Side-chain edits in a nanobody against a red algal Arf-GAP domain protein

The target was an Arf-GAP domain-containing protein from Rhodophyta, the red algae, and the sequence used may represent just one of its domains.

Target sequence: MASAPAQTRSKLGTVYDKSQIEQLQAQYLNELRRMYAATKCADCQTRPANWATLKRAAFVCINCAQALRADASNRVKNCLGTYLWHPDEMEIMRNANSTPTQ

The binder was a nanobody of 113 residues, with this starting sequence: DVQLQASGGGSVQAGGSLRLSCVASQNINLGYFSGWYRQVPGSQRERVALIYKDYLIYAGSVEGRFTISRDNAKNSIYLQMNNLKPEDSAVYYCRAIDGGDYWGQGTQVTVSS

In silico complex, binder last:
């Protein structure tokens, strides 16, 4: 049985067991949605943000995400289920976007 | 009980440099998640420069001008700020997460044109 399980690599380079990561996606996507809900794009500040750039740990709109994707170092991925989200990516977004509102 | 002490703020002319320091009162893993935020009156606290493990994360507005670093032996992180602009004026806060979520008291940076 799964003696050589499929692997998946995060945009930060960490390798994970793909089946374990797939089981977490519903939870991760809901968590991301709560973070970007009612948030405007970090770049244009006008459109709703449902993409992320891991380089800045920021949420951006699709239009700004497309511009950022020209440079792979921006590590851009949507928060809508097209991409597998990994624990290290979630830790960055979670911690960076949990600043006090005070 | 971890306390973070920020220092190194001050007043400089545009184009100048400052180096901020943040010292932790106990050994904590400053490499898991730590960094600098800033806040001007009437605005939300914004991210400036962060360390996550081996990754450095900068706000777009400071990229190429600011450098975050860590010295584990001194339980410290630093922010080297070069080519300062008036819009960099703010209170700068250090933060570290390692079991708890710790914030420094802030240090004022004022950049005159």
């Amino acid at each position: 049985m799964a003696s050589a399980p499929a692997q998946t690599r995060s945009k930060l380079g960490t390798v994970y067991d793909k089946s374990q990561i797939e089981q977490l996606q519903a939870q991760y996507l809901n968590e991301l949605r709560r973070m970007y809900a009612a948030t405007k794009c970090a770049d244009c500040q006008t459109r709703p943000a449902n993409w992320a750039t891991l380089k800045r740990a920021a949420f951006v709109c699709i239009n700004c995400a497309q511009a950022l994707r020209a440079d792979a170092s921006n590590r851009v991925k949507n928060c809508l289920g097209t991409y597998l989200w990994h624990p290290d990516e979630m830790e960055i977004m979670r911690n960076a976007n949990s600043t006090p509102t005070q | 009980d971890v306390q973070l002490q920020a220092s190194g703020g001050g007043s400089v002319q545009a184009g100048g440099s400052l180096r901020l320091s943040c010292v932790a009162s106990q050994n904590i893993n400053l490499g898991y998640f730590s960094g600098w935020y800033r806040q001007v009156p009437g605005s939300q606290r914004e991210r400036v420069a962060l360390i996550y493990k081996d990754y450095l994360i900068y706000a777009g507005s400071v990229e190429g001008r600011f450098t975050i670093s860590r010295d584990n032996a001194k339980n410290s992180i630093y922010l080297q700020m070069n080519n300062l602009k008036p819009e960099d004026s703010a209170v700068y806060y250090c933060r570290a997460i390692d079991g708890g979520d710790y914030w420094g008291q802030g240090t004022q940076v004022t950049v005159s044109s």

The site on the target comprised helical residues Asp88, Glu91, Ile92 and Asn95 to Asn97, strand residues Ala57 and Ala58, and loop residues Leu12, Leu54 to Arg56, Arg75, Ser98 and Pro100. Numbering is sequential along each chain and follows no antibody scheme. Every structure, and every gain, loss or lack of change, was a computational estimate rather than a measurement.

Each design was made from and compared with the template, meaning the best design up to that point. Edited residues always belong to the binder, and the partners they contact belong to the target.

The first design, F33T+Y52N, changed Phe33 in CDR1, which lay against Asn95 and Ala96, and Tyr52 in CDR2, which touched Leu12, Asp88 and Ile92 and hydrogen-bonded to Glu91. The pair was predicted to be very harmful. No reliable pose emerged, perhaps because small polar side chains could not cover the surface that the rings had.

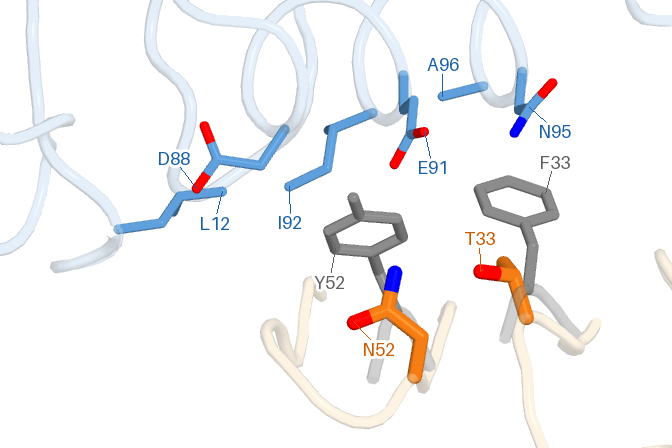
F33T+Y52N overlaid on the earlier pose near target Leu12, Glu91, Ile92, Asn95 and Ala96, with old side chains gray, new ones orange and target residues blue. Dashes in these pictures mark polar contacts in a single prediction; the text counts only contacts that most of the models share.

Y55K+I97V altered Tyr55 in CDR2, which rested on Leu12 and hydrogen-bonded to its backbone, and Ile97 in CDR3, which touched Asn95. A large loss was predicted. The binder's placement became uncertain, and although lysine might be unwelcome near the target's Arg75, neither edit was isolated.

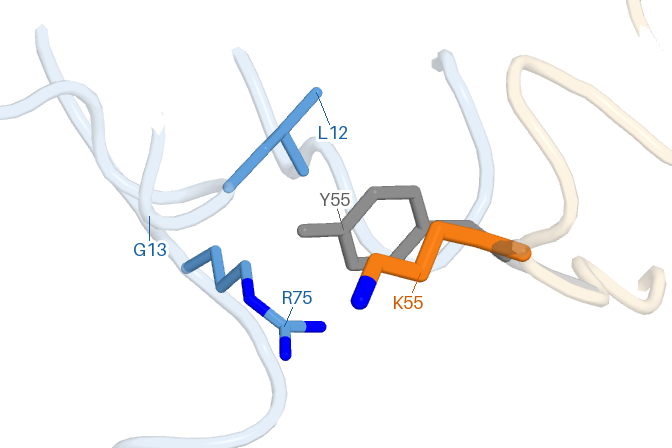
Y55K overlaid on the earlier pose, with target Leu12, Gly13 and Arg75.

Y58E replaced a CDR2 tyrosine that only grazed Lys55 and Arg56. It was predicted to improve binding, and this design became the template. Glu58 made a backbone-to-backbone hydrogen bond with Lys55, while the binder's Arg47 gained hydrogen bonds to Asn97 and the Ala96 backbone. The binder's Glu63 lost its salt bridge to Lys55, and its Trp103 left Thr99. An acid may suit this basic loop, although no salt bridge from Glu58 appeared.

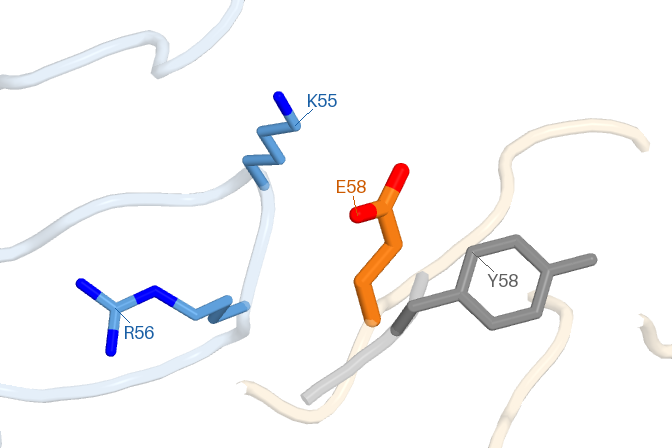
Y58E beside target Lys55 and Arg56.

In the new template, Tyr55 nestled among Leu12, Leu54, Lys55, Arg75 and Ile92 and hydrogen-bonded to the Lys55 backbone. Y55D was predicted to impair binding severely. No dependable pose was found, suggesting that filling this partly hydrophobic pocket mattered more than offering a negative charge to its basic residues.

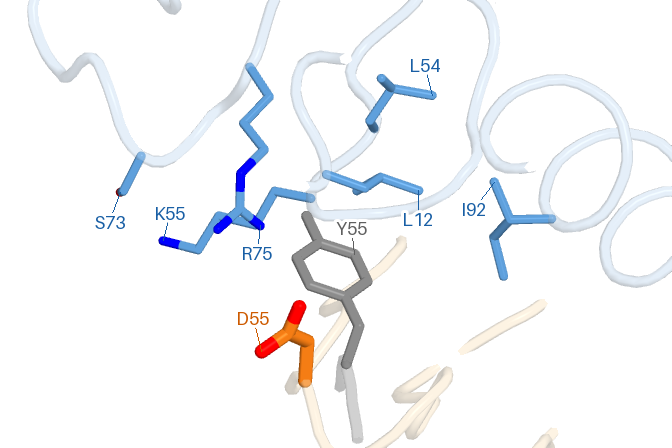
Y55D among target Leu12, Leu54, Lys55, Arg75 and Ile92.

F33G removed the side chain that covered Asn95 and Ala96. The predicted loss was large, and the complex could not be modelled with confidence. Glycine probably left a gap against the helix and may also have loosened the binder's backbone.

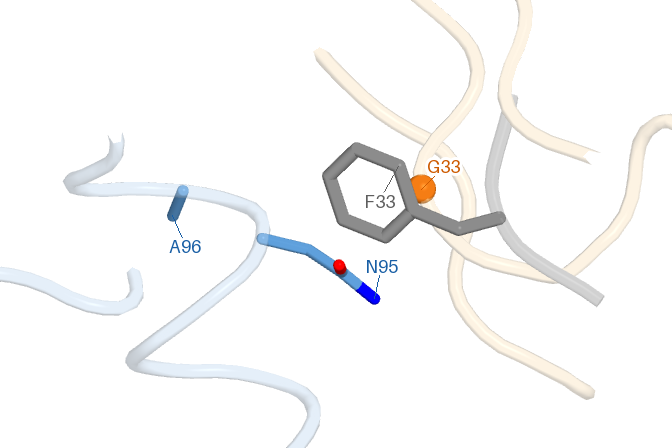
F33G opposite target Asn95 and Ala96.

E58T changed the residue whose backbone bonded to Lys55. It was predicted to be very harmful, leaving no trustworthy pose. Threonine has the same backbone groups, so that contact did not explain the result. The lost charge or the branched side chain might have been responsible.

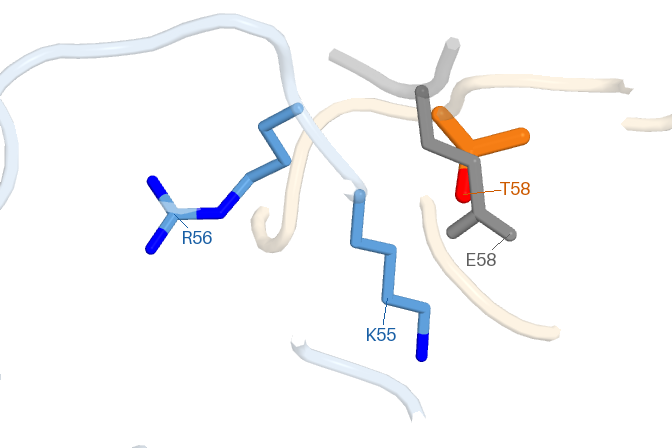
E58T beside target Lys55 and Arg56.

Y32R+Y52F altered Tyr32 in CDR1, which lay on Glu91 and hydrogen-bonded to it and Asn95, together with Tyr52, another hydrogen-bond partner of Glu91. Binding was predicted to be greatly impaired. The pose was unresolved, possibly because both tyrosine hydroxyls were gone, but the two effects could not be separated.

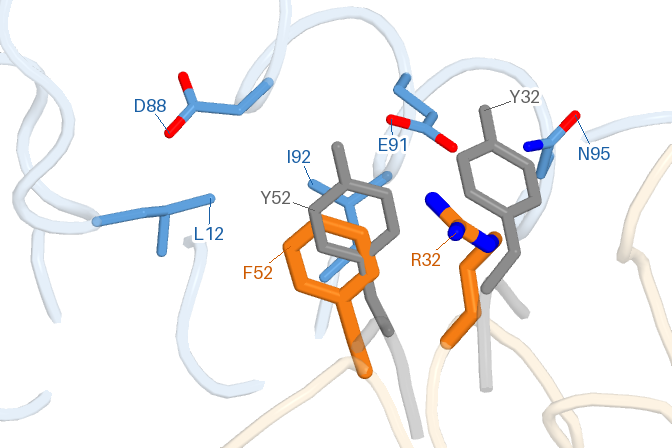
Y32R+Y52F with target Leu12, Asp88, Glu91, Ile92 and Asn95.

E58D+R95S shortened both Glu58, next to Lys55, and Arg95 in CDR3, which hydrogen-bonded to Ser98. The outcome was a large predicted loss. The binder adopted a different pose, in which Asp58 had no lasting partner and Ser95 hydrogen-bonded to Arg69. Keeping an acid at position 58 was therefore insufficient in this combination.

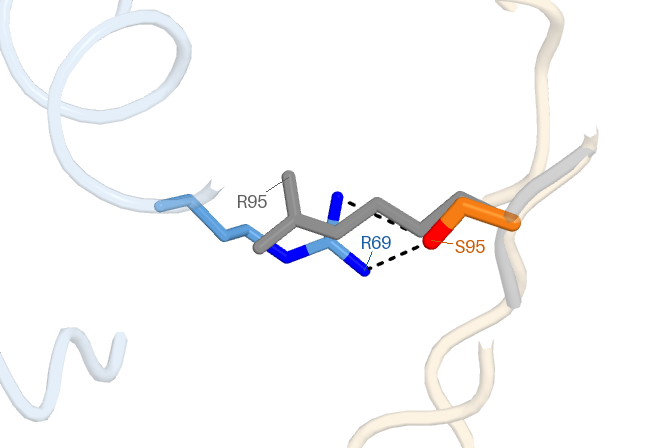
R95S near target Arg69, with the old binder overlaid on the new pose.

Y52N, now made alone, replaced the ring spanning Leu12, Asp88, Glu91 and Ile92. It was predicted to be very harmful, and no convincing pose remained. Asparagine can form hydrogen bonds but probably lacked the reach and surface to serve these residues together.

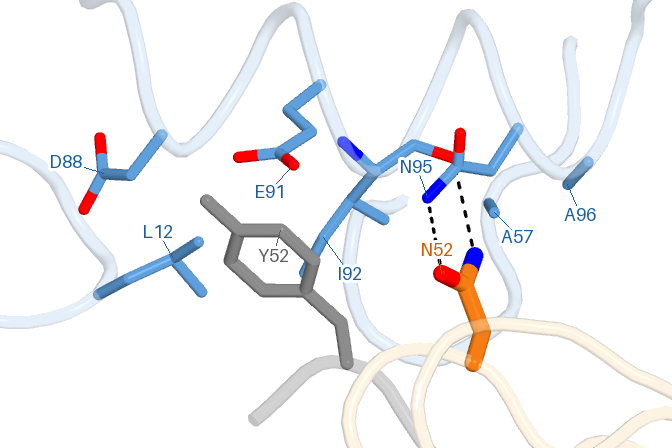
Y52N facing target Leu12, Asp88, Glu91 and Ile92.

Y32K+I97T changed the tyrosine bonded to Glu91 and Asn95 and the isoleucine resting on Asn95. A large loss was predicted. Lys32 found no steady partner, Thr97 only brushed Asn95, and the binder's Tyr52 lost contact with Leu12. A positive charge near Glu91 apparently did not make up for the reduced packing along the helix.

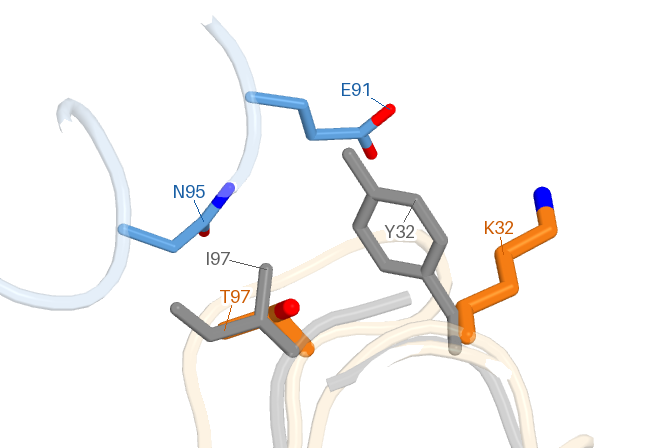
Y32K+I97T beside target Glu91 and Asn95.

Y55N put a neutral amide in place of the ring lodged between Leu12, Leu54 and Ile92. It was predicted to impair binding greatly, with no reliable pose. Its resemblance to the aspartate result pointed to the missing ring, more than charge, as the likely cause.

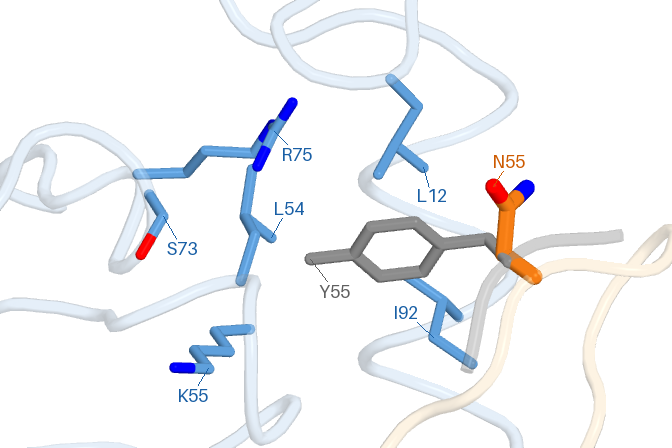
Y55N among target Leu12, Leu54, Lys55, Arg75 and Ile92.

R95V exchanged the arginine bonded to Ser98 for a short hydrophobic residue. This was predicted to be harmful, though less so than the preceding losses. Val95 packed against Pro100, and the binder's Trp103 regained Thr99. However, Tyr32 lost its hydrogen bond to Asn95, Arg47 lost its bond to Asn97, and Phe33 left Ala96. The new packing seemed to compensate only partly.

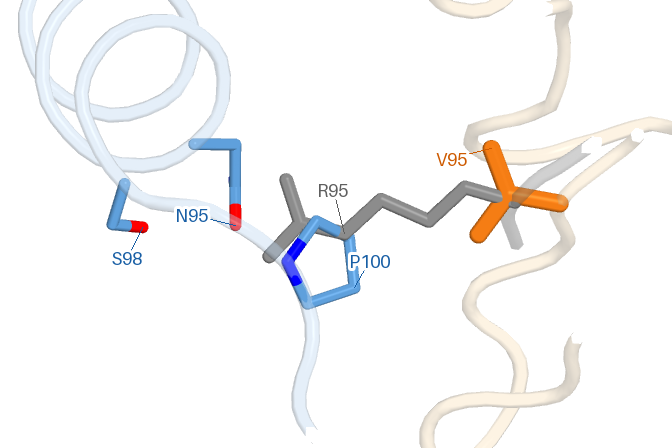
R95V with target Asn95, Ser98 and Pro100.

L50M+I57F changed the CDR2 residues Leu50, which touched Ala96, and Ile57, which fitted against Arg56, Ala57 and Ile92. Together they were predicted to be very harmful. The binder could not be placed confidently. Both replacements were hydrophobic, so a mismatch of shape was a plausible cause.

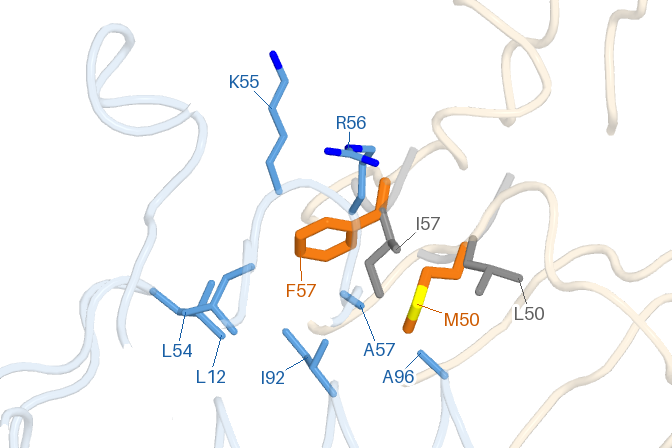
L50M+I57F near target Arg56, Ala57, Ile92 and Ala96.

R95T placed a short hydroxyl-bearing residue where arginine had reached Ser98. The predicted loss was large, and no dependable pose was obtained. Like valine, threonine probably lacked the reach of arginine, and it may have fared worse because it offered less hydrophobic surface to Pro100.

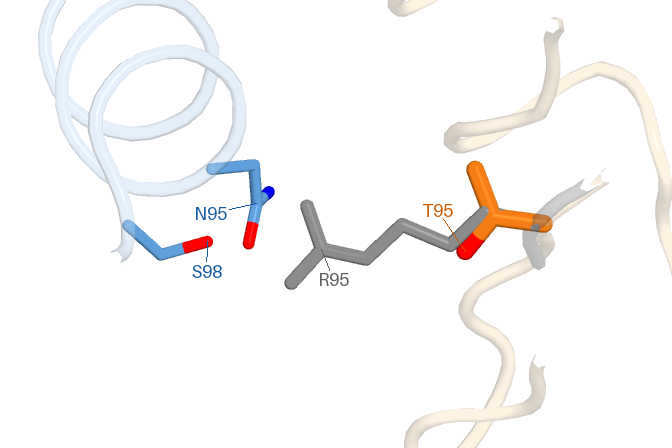
R95T overlaid on the earlier pose, with target Asn95 and Ser98.

I57W enlarged the side chain set against Arg56, Ala57 and Ile92. Binding was predicted to be severely impaired, and the pose became uncertain. The space between the target's strand and helix was probably too tight for an indole ring.

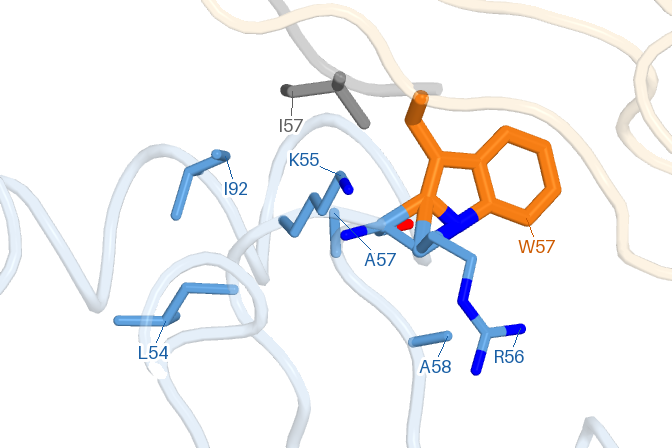
I57W against target Arg56, Ala57 and Ile92.

Y52I+L56Y replaced the tyrosine bridging Leu12 and the helix, along with Leu56, which scarcely touched Lys55. The pair gave a large predicted loss. Ile52 contacted Ile92, Asn95 and Ala96 but no longer reached Leu12, Asp88 or Glu91, while Tyr56 stayed peripheral. Hydrogen bonds from the binder's Tyr32 to Asn95, Arg47 to Asn97 and Glu58 to Lys55 also disappeared. These changes hinted that position 52 was responsible, without isolating it.

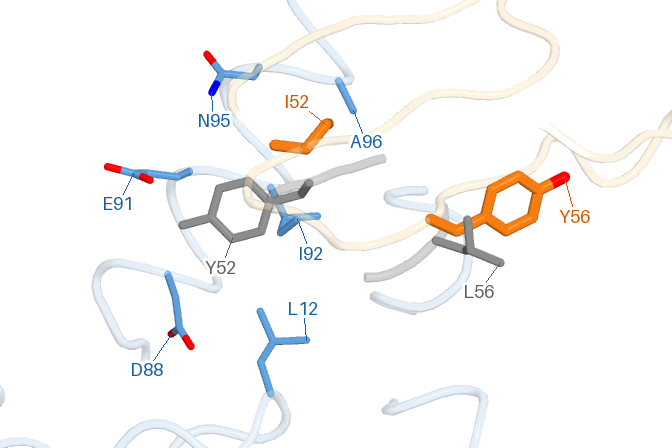
Y52I+L56Y with target Leu12, Asp88, Glu91, Ile92, Asn95 and Ala96.

I57N introduced a polar residue of similar size where isoleucine had met Arg56, Ala57 and Ile92. It was predicted to be very harmful, and no credible pose resulted. Burying an amide against nonpolar neighbours is costly, so this position seemed to need hydrophobicity as well as modest size.

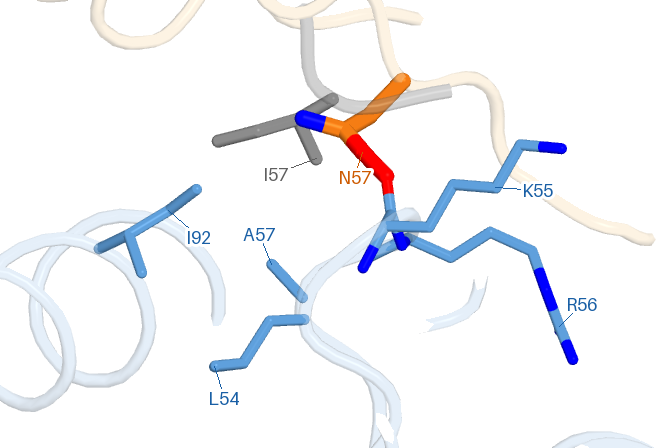
I57N against target Arg56, Ala57 and Ile92.

K53Y+Y55F changed Lys53, which had no stable target contact, and Tyr55, which occupied the Leu12 pocket and bonded to the Lys55 backbone. The pair was predicted to be helpful and became the template. Phe55 kept the packing against Leu12, Leu54, Lys55, Arg75 and Ile92 without that hydrogen bond, so the hydroxyl appeared dispensable. Tyr53 made no steady contact, and the binder's Arg47 lost its bond to the Ala96 backbone. The contacts did not explain the gain, and neither edit could be credited alone.

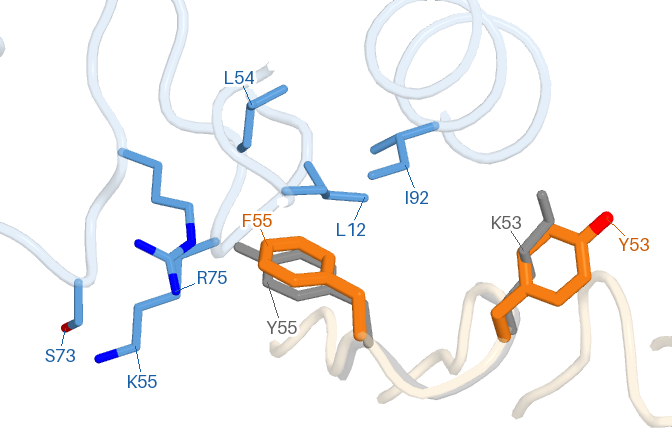
K53Y+Y55F with target Leu12, Leu54, Lys55, Arg75 and Ile92.

Y32V+F33L made aliphatic replacements for the CDR1 rings that lay along Glu91, Asn95 and Ala96. This was predicted to impair binding greatly, and no reliable pose was found. Hydrophobicity alone apparently could not replace the combination of flat rings and the hydrogen bonds of Tyr32.

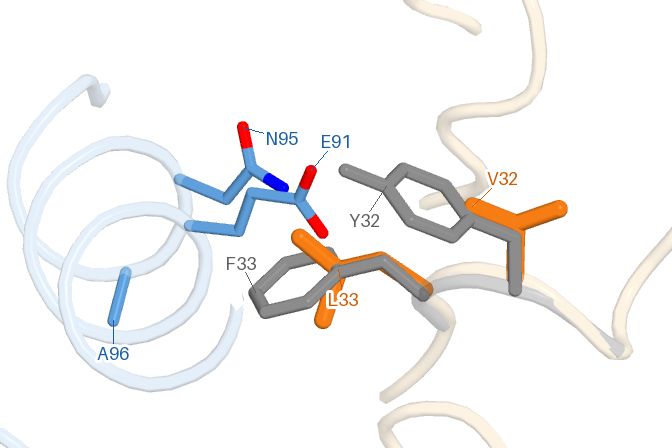
Y32V+F33L overlaid on the earlier pose, with target Glu91, Asn95 and Ala96.

The best design overall carried K53Y+Y55F+Y58E. It was predicted to bind far better than the starting nanobody, although its modelled interface was only moderately confident.

Final sequence: DVQLQASGGGSVQAGGSLRLSCVASQNINLGYFSGWYRQVPGSQRERVALIYYDFLIEAGSVEGRFTISRDNAKNSIYLQMNNLKPEDSAVYYCRAIDGGDYWGQGTQVTVSS

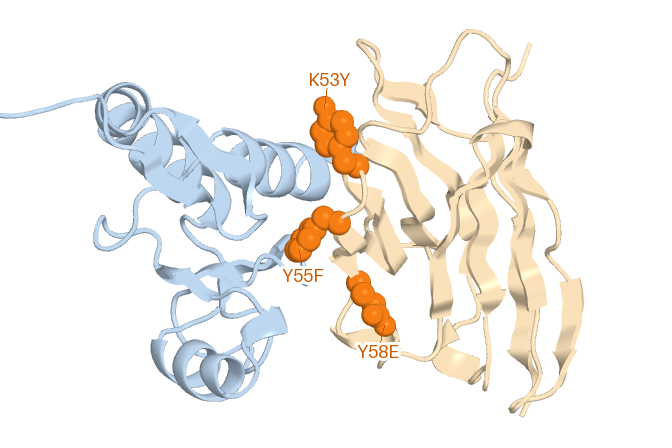
The whole final complex, with the target pale blue, the binder pale orange and side chains that differ from the start as orange spheres.

The predictions favored a binder that laid aromatic rings over the target's helix and the adjoining pocket. Tyr52 spanned Leu12, Asp88, Glu91 and Ile92, Phe33 covered Asn95 and Ala96, and position 55 took phenylalanine or tyrosine among Leu12, Leu54 and Ile92. Position 57 favored a compact hydrophobic isoleucine against Ala57 and Ile92. At the polar edges, glutamate was preferred at position 58, beside the target's Lys55, and arginine at binder position 95, reaching Ser98. Tyr32, Leu50 and Ile97 were best retained, though they were changed only in pairs, and the contacts of the framework residues Arg47 and Trp103 went untested. The predictions argued against removing the rings at positions 33, 52 and 55, placing bulky or polar residues at 57, and shortening Glu58 or Arg95.